# Design review: a nanobody against the HigA antidote protein

The starting design was a 121-residue nanobody (VHH) modelled against a bacterial addiction module antidote protein of the HigA family.

Target sequence: MSRPAVHPGKILAGELLQLGVSPTELSRLINVPPNRITQIIHGRRNITGDTALRLGHWFRNSAQFWLNLQSAYDISLAEEKAGDEIEKLPVRGDPANTSESPHQRRKMGGGR

Starting design: EVQLVESGGGVVQPGRSLRLSCAASGFSLNDFLMHWVRQAPGKGLEWIGNIALSTYREYNPSLKSLVTISRDDSTNTLYLQMNSLRAEDTAIYYCARDEFFTGDISYLDYWGKGTLVTVSS

Computed backbone of the complex, before any changes:
Amino acid sequence: MSRPAVHPGKILAGELLQLGVSPTELSRLINVPPNRITQIIHGRRNITGDTALRLGHWFRNSAQFWLNLQSAYDISLAEEKAGDEIEKLPVRGDPANTSESPHQRRKMGGGR
Amino acid sequence: EVQLVESGGGVVQPGRSLRLSCAASGFSLNDFLMHWVRQAPGKGLEWIGNIALSTYREYNPSLKSLVTISRDDSTNTLYLQMNSLRAEDTAIYYCARDEFFTGDISYLDYWGKGTLVTVSS
């Protein structure tokens, strides 16, 4: 099942379209540079804590909502780029991966 | 005191439509990605779709033409509309909360108890 992460700008663009509010107008309303929201919508700029607080205030939801969306996207993108490589790396406490410190014994089925 | 309570299940004839509800309390639907998931007898969990805010929806491609997810913010309630029901749609239907937008149903943090839908003549 293909469920690639959606950049938070896609969600933001859909909400603004429904409300009839332009990205430039939202930038003005939340007092950020005029192209800030446009850059987020086009996937050229990440949502940071400051922007998340301003969006949460305007949308009457949590800043954490916006940051969690951004974090999920970042992880998904990294997984697409390097996921297979990362899965081959050692796991802390696996006896097969270390001879120095066999502190842990993992169950079968190793996480993915 | 987070709670999710599904309702609207029951026995329904093939070809009919049914709308399920999920009443959320202890949190606002505005703050989370919400999912519908089902489990047919003897099978694993099957993701149906999700919803966030007013406009974001995503659906399982195999179910997309048969289901619609919506919500009512004034009642903090999530809905699943199902059309043209078939015997294979017999399942327990769950709503679930996704705080971290994982997309992996194994990591959803709160689940309802489910509502049973039986499609039978």

Every structure and outcome here was computed, and none was measured in a laboratory. Residues are numbered sequentially along each chain, without an antibody numbering scheme.

The binder's CDR2 lay across a helical surface of the target. Its A52 rested on target F65, L53 on target E15, F65 and W66, and Y56 on target V6 and I11, while S54 and T55 hydrogen-bonded to target E15. In CDR1, N30 and D31 formed hydrogen bonds with target N61 and S62, respectively. In CDR3, the E99 backbone bonded to target N68, and F101 lay against target F65, N68 and L69. The framework met the target's N-terminus, with W47 against target M1 and R3, and E58 in a salt bridge with that arginine.

Each step was made on the best design so far, called the reference, and compared with it.

## 1. F32→W + Y56→L

Predicted binding, given F32→W + Y56→L, dropped sharply, and the starting design remained the reference. Binder F32 had only grazed target F65, whereas Y56 had covered target V6 and I11. The variant could not be placed reliably on the target, so its contacts were unknown. Either added bulk in CDR1 or the loss of the CDR2 ring could have been responsible.

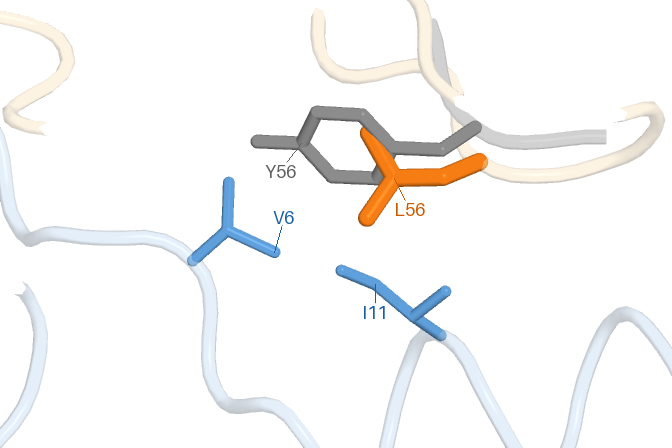
Y56→L beside target V6 and I11, with the old side chain in gray, the new one in orange and target residues in blue. Dashes in these pictures mark polar contacts in a single prediction; the description keeps to bonds found in a majority of the models.

## 2. L53→I

Incorporating L53→I reduced predicted affinity, and the substitution was dropped. Isoleucine met target E15, F65 and W66 as leucine had, but nearby binder T55 lost contact with target G14. The two side chains are equal in size, so shape was the likely cause: isoleucine branches next to the backbone and may have disturbed the seating of CDR2.

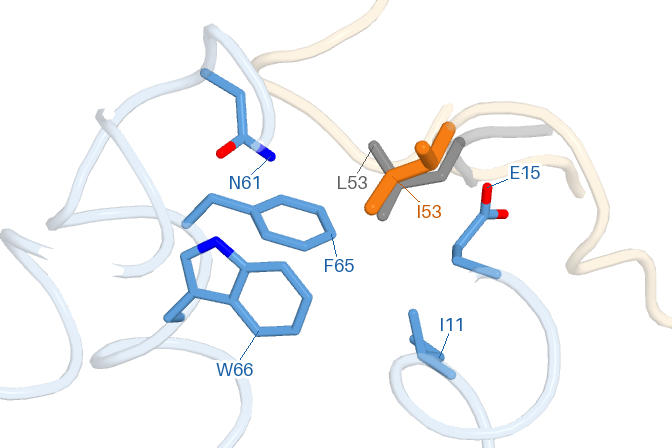
L53→I among target I11, E15, N61, F65 and W66.

## 3. D104→S

D104→S against the reference was a tie in predicted binding, and it was not kept. The CDR3 aspartate had only brushed target R3, and serine made no consistent contact. Binder W47 also lost its contact with target M1. Neither that contact nor the negative charge appeared to contribute much.

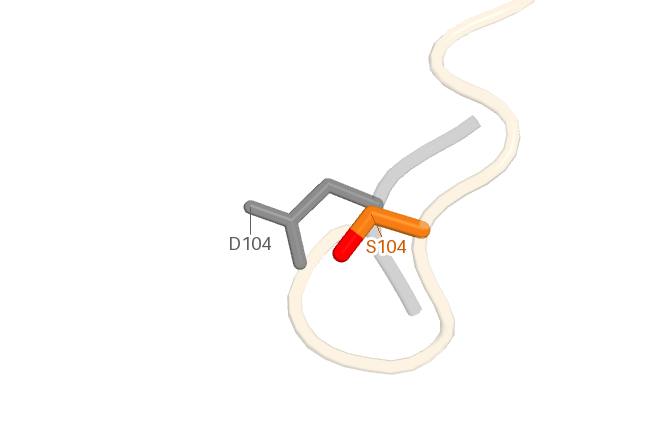
D104→S, with no target residue near enough to draw.

## 4. A52→I

With A52→I, predicted binding rose, and the variant became the reference. Alanine had reached only target F65, while isoleucine also reached I11 and L69. The larger nonpolar side chain probably filled a hydrophobic space that a methyl group left mostly empty. The gain came even though binder S54 lost its side-chain hydrogen bond to target E15.

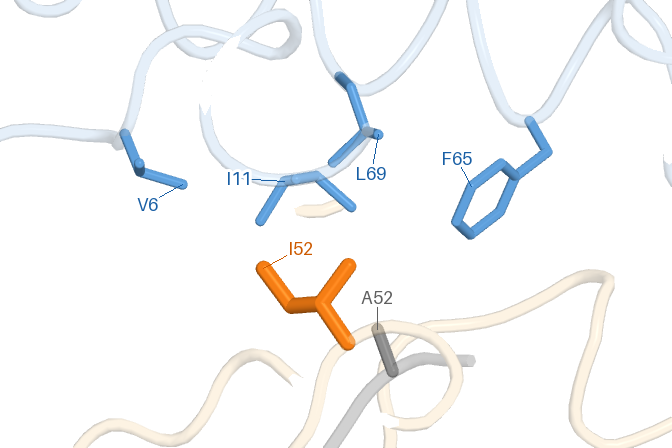
A52→I with target V6, I11, F65 and L69.

## 5. S54→T + G103→N

Incorporating S54→T + G103→N left predicted affinity about the same, and the reference stood. Binder T54 kept the backbone hydrogen bond to target E15 and added side-chain bonds to E15 and Q18. In CDR3, N103 skimmed target M1 and R3, where glycine had skimmed only M1. The new bonds brought no evident gain, possibly because polar groups must give up bonds to water to form them.

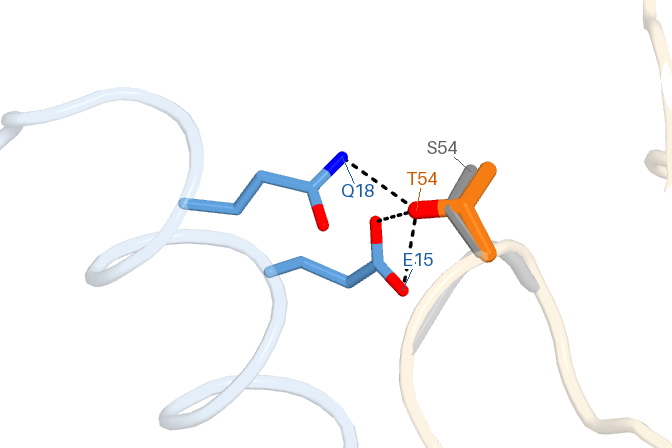
S54→T beside target E15 and Q18.

## 6. D31→N + E99→Q

Set against the reference, D31→N + E99→Q had the advantage in predicted binding, and both substitutions were carried forward. Binder N31 kept the hydrogen bond to the backbone of target S62, added one to its side chain and settled against target N61. Binder Q99 held the same backbone bond to target N68 as before. Elsewhere, binder L33 and I52 gained contact with target P4, and binder H35 with target M1.

Each substitution replaced a carboxylate with a neutral amide, which can donate hydrogen bonds and is easier to bury. That may have helped, but this step could not separate the two.

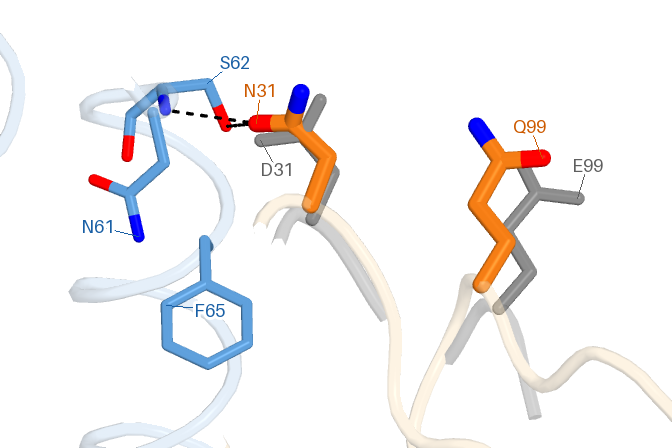
D31→N + E99→Q, with target N61, S62 and F65.

## 7. L33→G + S54→T

Modelled binding, given L33→G + S54→T, rose, and this variant became the reference. Binder L33 had leaned on target P4, whereas glycine had no lasting contact. Binder T54 again added side-chain hydrogen bonds to target E15 and Q18.

Other contacts shifted too. Binder I52 left target P4 and regained F65, binder E58 recovered its salt bridge with target R3, and binder H35 and W47 came away from target M1. Removing the leucine may have let the binder sit better on the helices, although the glycine was never tested alone.

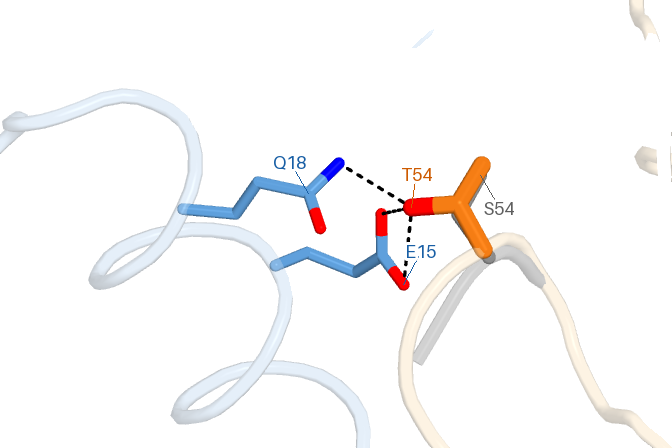
S54→T with target E15 and Q18.

## 8. N30→Q + Y56→V

Incorporating N30→Q + Y56→V greatly reduced predicted affinity, and the pair was discarded. Binder Q30 preserved the backbone hydrogen bond to target N61, though neighbouring N31 lost its contact with that residue. Binder Y56 had by now spanned target V6, K10 and I11, but valine reached only I11. As in step 1, a large loss accompanied removal of the tyrosine, suggesting that this patch favored a broad ring, though both steps included another substitution.

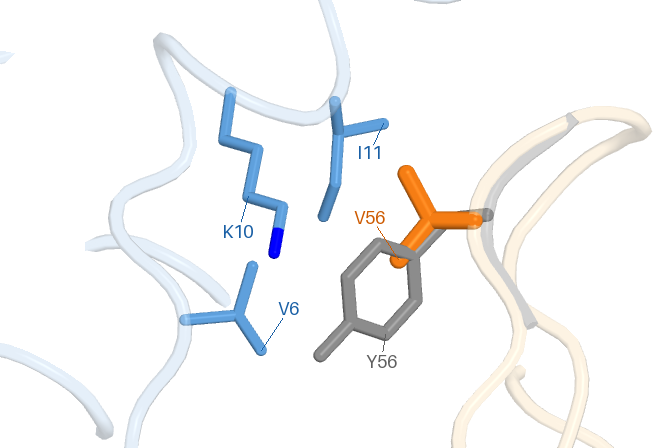
Y56→V against target V6, K10 and I11.

## 9. N31→D + Q99→E

N31→D + Q99→E tied with the reference in computed binding, so the amides stayed. Binder D31 lost the hydrogen bond to the side chain of target S62, but still bonded to its backbone and lay against target N61. Binder E99 kept the backbone bond to target N68. Reversing step 6 thus did not undo its gain. The amides may have mattered less after step 7, but the contacts did not settle this.

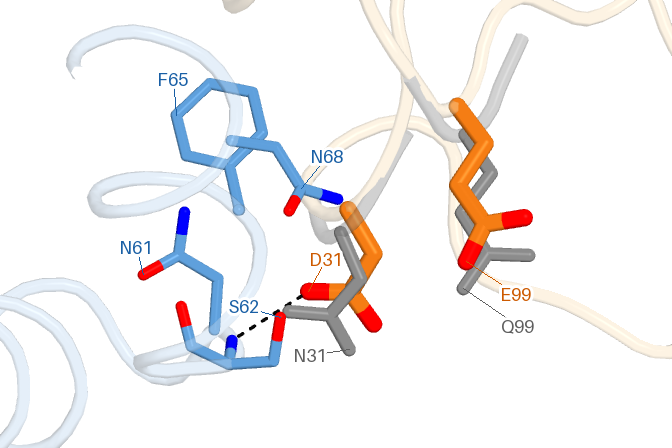
N31→D + Q99→E, with target N61, S62, F65 and N68.

## 10. I52→A

With I52→A, predicted binding dropped, and isoleucine was retained. Its close fit against target I11, F65 and L69 gave way to glancing contacts with I11, E15 and F65. Binder N31 also lost its contact with target N61 and its bond to the S62 side chain. A new hydrogen bond between the backbones of binder G103 and target R3 did not compensate. Together with step 4, this isolated the benefit of isoleucine in two different backgrounds.

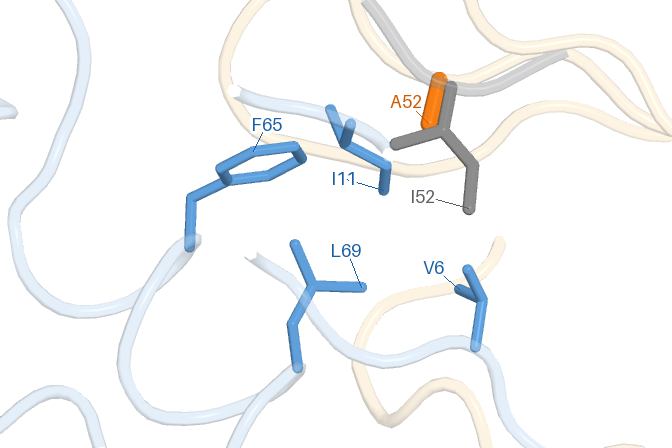
I52→A with target V6, I11, F65 and L69.

## 11. F32→N + I52→E

Introducing F32→N + I52→E cut predicted affinity steeply, and neither was kept. Binder position 32 stayed in marginal contact with target F65. Binder E52 held on to target I11 but lost F65 and L69, and binder N31 came away from target N61. Placing a charge among hydrophobic side chains was the likeliest penalty, though F32 may also have supported the shape of CDR1.

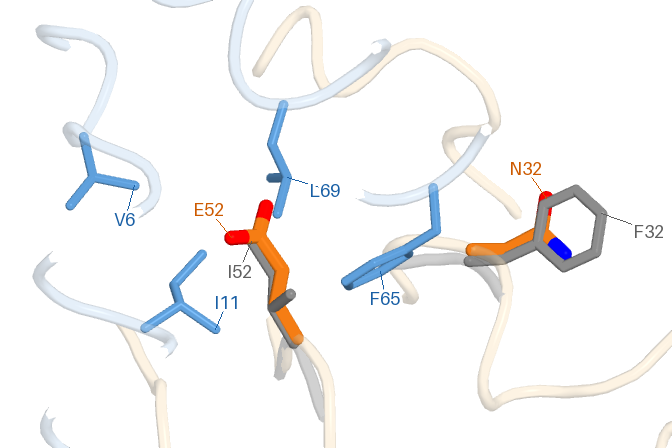
F32→N + I52→E, with target V6, I11, F65 and L69.

## 12. Y107→G

Y107→G and the reference came out even in predicted binding, and tyrosine stayed. Neither residue at this CDR3 position engaged the target consistently, which probably explained why a whole ring could be removed with so little effect.

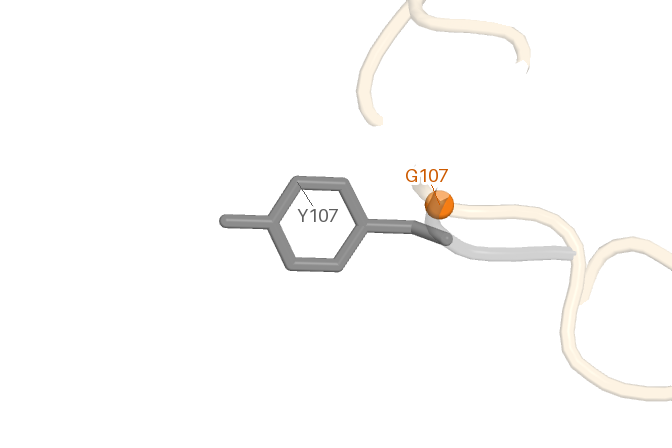
Y107→G, with no target residue close enough to be shown.

## 13. I52→A + E58→Y

Computed binding, given I52→A + E58→Y, fell, and the reference held. Binder A52 again made only faint contact with target I11, E15 and F65, and binder N31 lost its bond to the side chain of target S62. Framework Y58 exchanged the salt bridge for packing against target R3 and P4, while binder W47 and I105 gained contact with target M1. The outcome resembled that of I52→A alone, so the new N-terminal contacts did not appear to rescue it.

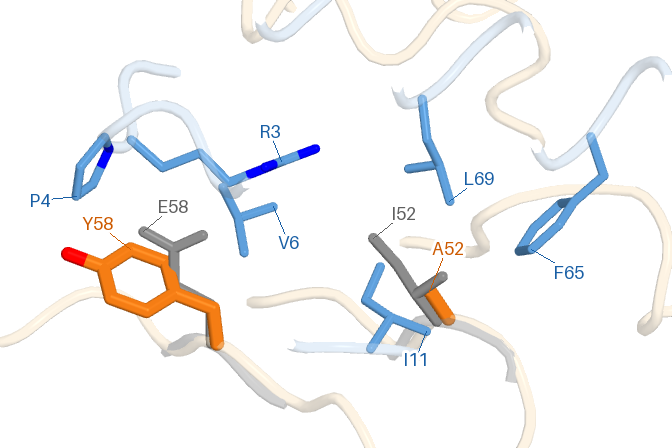
I52→A + E58→Y, with target R3, P4, V6, I11, F65 and L69.

## 14. T54→G + Q99→S

Incorporating T54→G + Q99→S did not appreciably alter predicted affinity, and the pair was not adopted. Binder G54 gave up the side-chain hydrogen bonds to target E15 and Q18 but kept the backbone bond to E15. Binder S99 likewise kept its backbone bond to target N68. Both positions seemed to work mainly through the main chain.

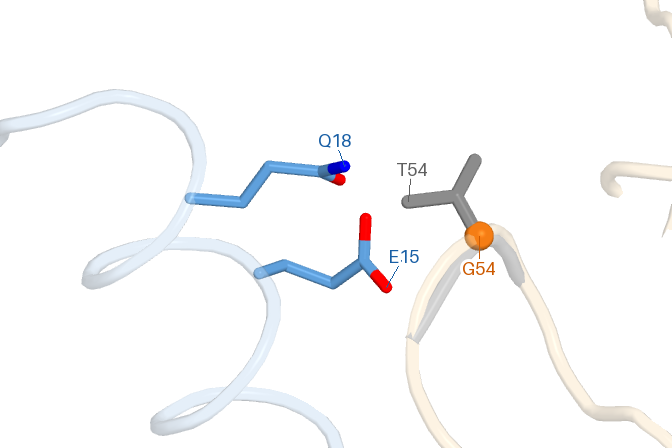
T54→G beside target E15 and Q18.

## 15. L53→N + Y56→M

Between L53→N + Y56→M and the reference, predicted binding favored the reference by a wide margin. Binder L53 had nestled among target I11, E15, F65 and W66, whereas asparagine touched and hydrogen-bonded to E15 alone. Binder M56 reached target K10 and I11 but missed V6. Binder T54 also lost its hydrogen bonds to target E15, and T55 lost its backbone bond there. The large CDR2 side chains may therefore have held the loop in position for its polar contacts, although the loss could not be assigned to either one.

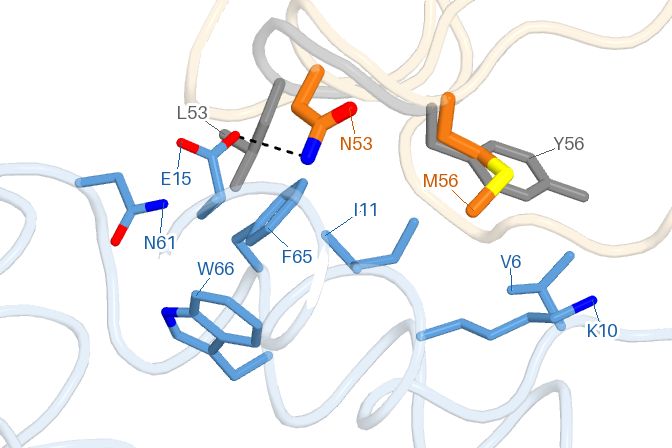
L53→N + Y56→M among target V6, K10, I11, E15, N61, F65 and W66.

## 16. N31→D + T54→S

With N31→D + T54→S, predicted binding stayed level, and the reference was unchanged. Binder D31 lost the bond to the side chain of target S62, and binder S54 lacked threonine's side-chain bonds to target E15 and Q18. The bonds involving backbone atoms survived at both sites. As in steps 9 and 14, the extra hydrogen bonds looked dispensable.

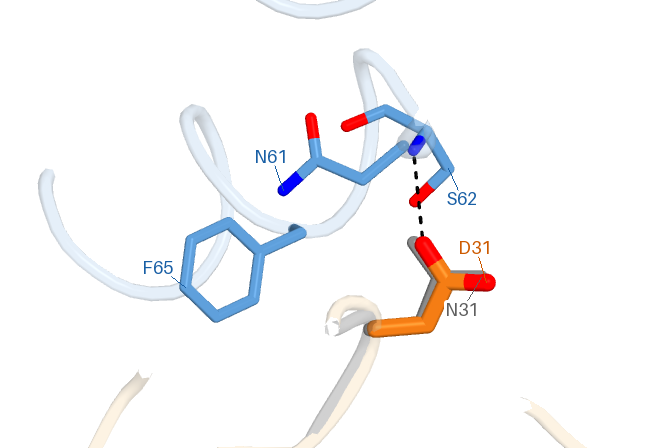
N31→D with target N61, S62 and F65.

## 17. L53→F + Q99→T

Introducing L53→F + Q99→T made little difference to expected affinity, and the pair was not carried forward. Binder F53 kept leucine's contacts and also reached target F59, while binder T54 gained packing against target E15. Binder T99 preserved the backbone bond to target N68. The site around position 53 apparently had room for an aromatic ring, without any clear reward for it.

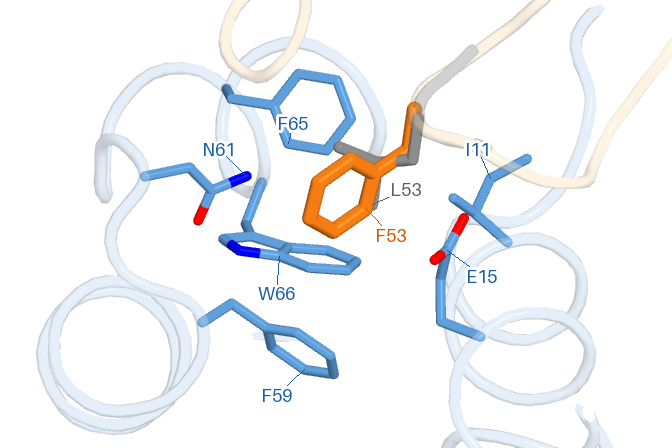
L53→F among target I11, E15, F59, N61, F65 and W66.

## 18. Q99→E

Q99→E against the reference was a tie in predicted binding, and glutamine stayed. The hydrogen bond to target N68 persisted, as it came from the binder's backbone. In this background, a negative charge at position 99 carried no evident cost.

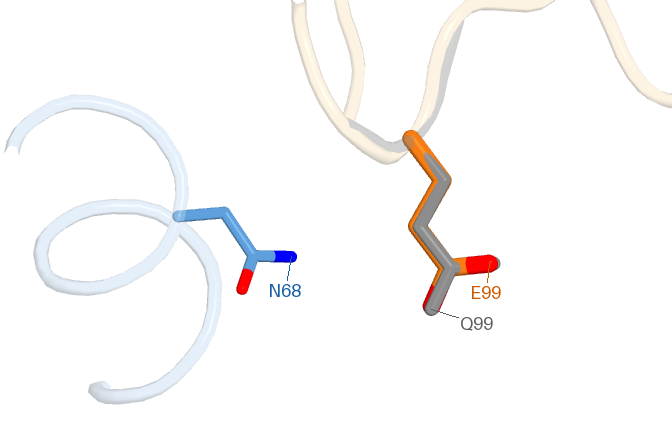
Q99→E beside target N68.

## The final design

The best design was the reference established in step 7, carrying D31→N + L33→G + A52→I + S54→T + E99→Q. Its predicted binding was far better than that of the starting design, and its interface was modelled with confidence.

Final design: EVQLVESGGGVVQPGRSLRLSCAASGFSLNNFGMHWVRQAPGKGLEWIGNIILTTYREYNPSLKSLVTISRDDSTNTLYLQMNSLRAEDTAIYYCARDQFFTGDISYLDYWGKGTLVTVSS

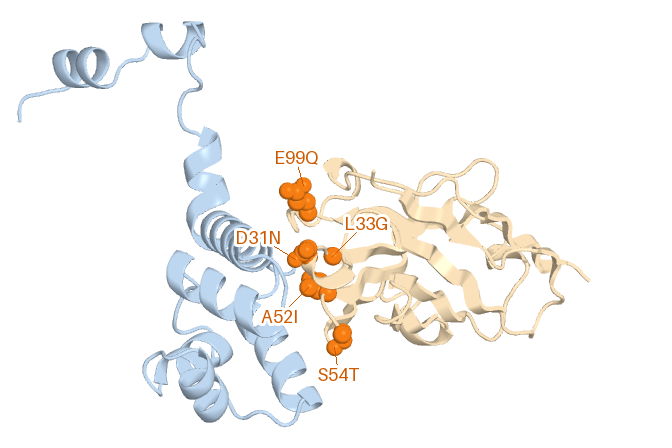
The whole final complex, with the target in pale blue, the binder in pale orange and the side chains that differ from the start as orange spheres.

## What this target wants from a binder

The predictions favored a CDR2 that covered the target's hydrophobic surface while hydrogen-bonding to target E15 through positions 54 and 55. The clearest preference was for isoleucine at binder position 52, bridging target I11, F65 and L69. Binder position 53 suited leucine and tolerated phenylalanine. Tyrosine was the best-supported choice at position 56, over target V6, K10 and I11: every variant without it fared far worse, though each had a second substitution.

Around this core, binder N30 and N31 met target N61 and S62, and binder E58 paired with target R3. Binder T55 and F101 made broad contacts but were never varied, and G33 arrived in a favorable pair without being isolated. Positions 54 and 99 accepted several side chains while keeping their backbone bonds, position 31 took asparagine or aspartate in the final background, and positions 104 and 107 each tolerated a smaller residue.

The predictions argued against alanine at position 52 and isoleucine at 53. On the weaker evidence of paired substitutions, they also disfavored a negative charge at 52, a small polar residue at 53 and a nonaromatic one at 56. Overall, they favored preserving the hydrophobic fit of CDR2 over adding side-chain hydrogen bonds at its edges.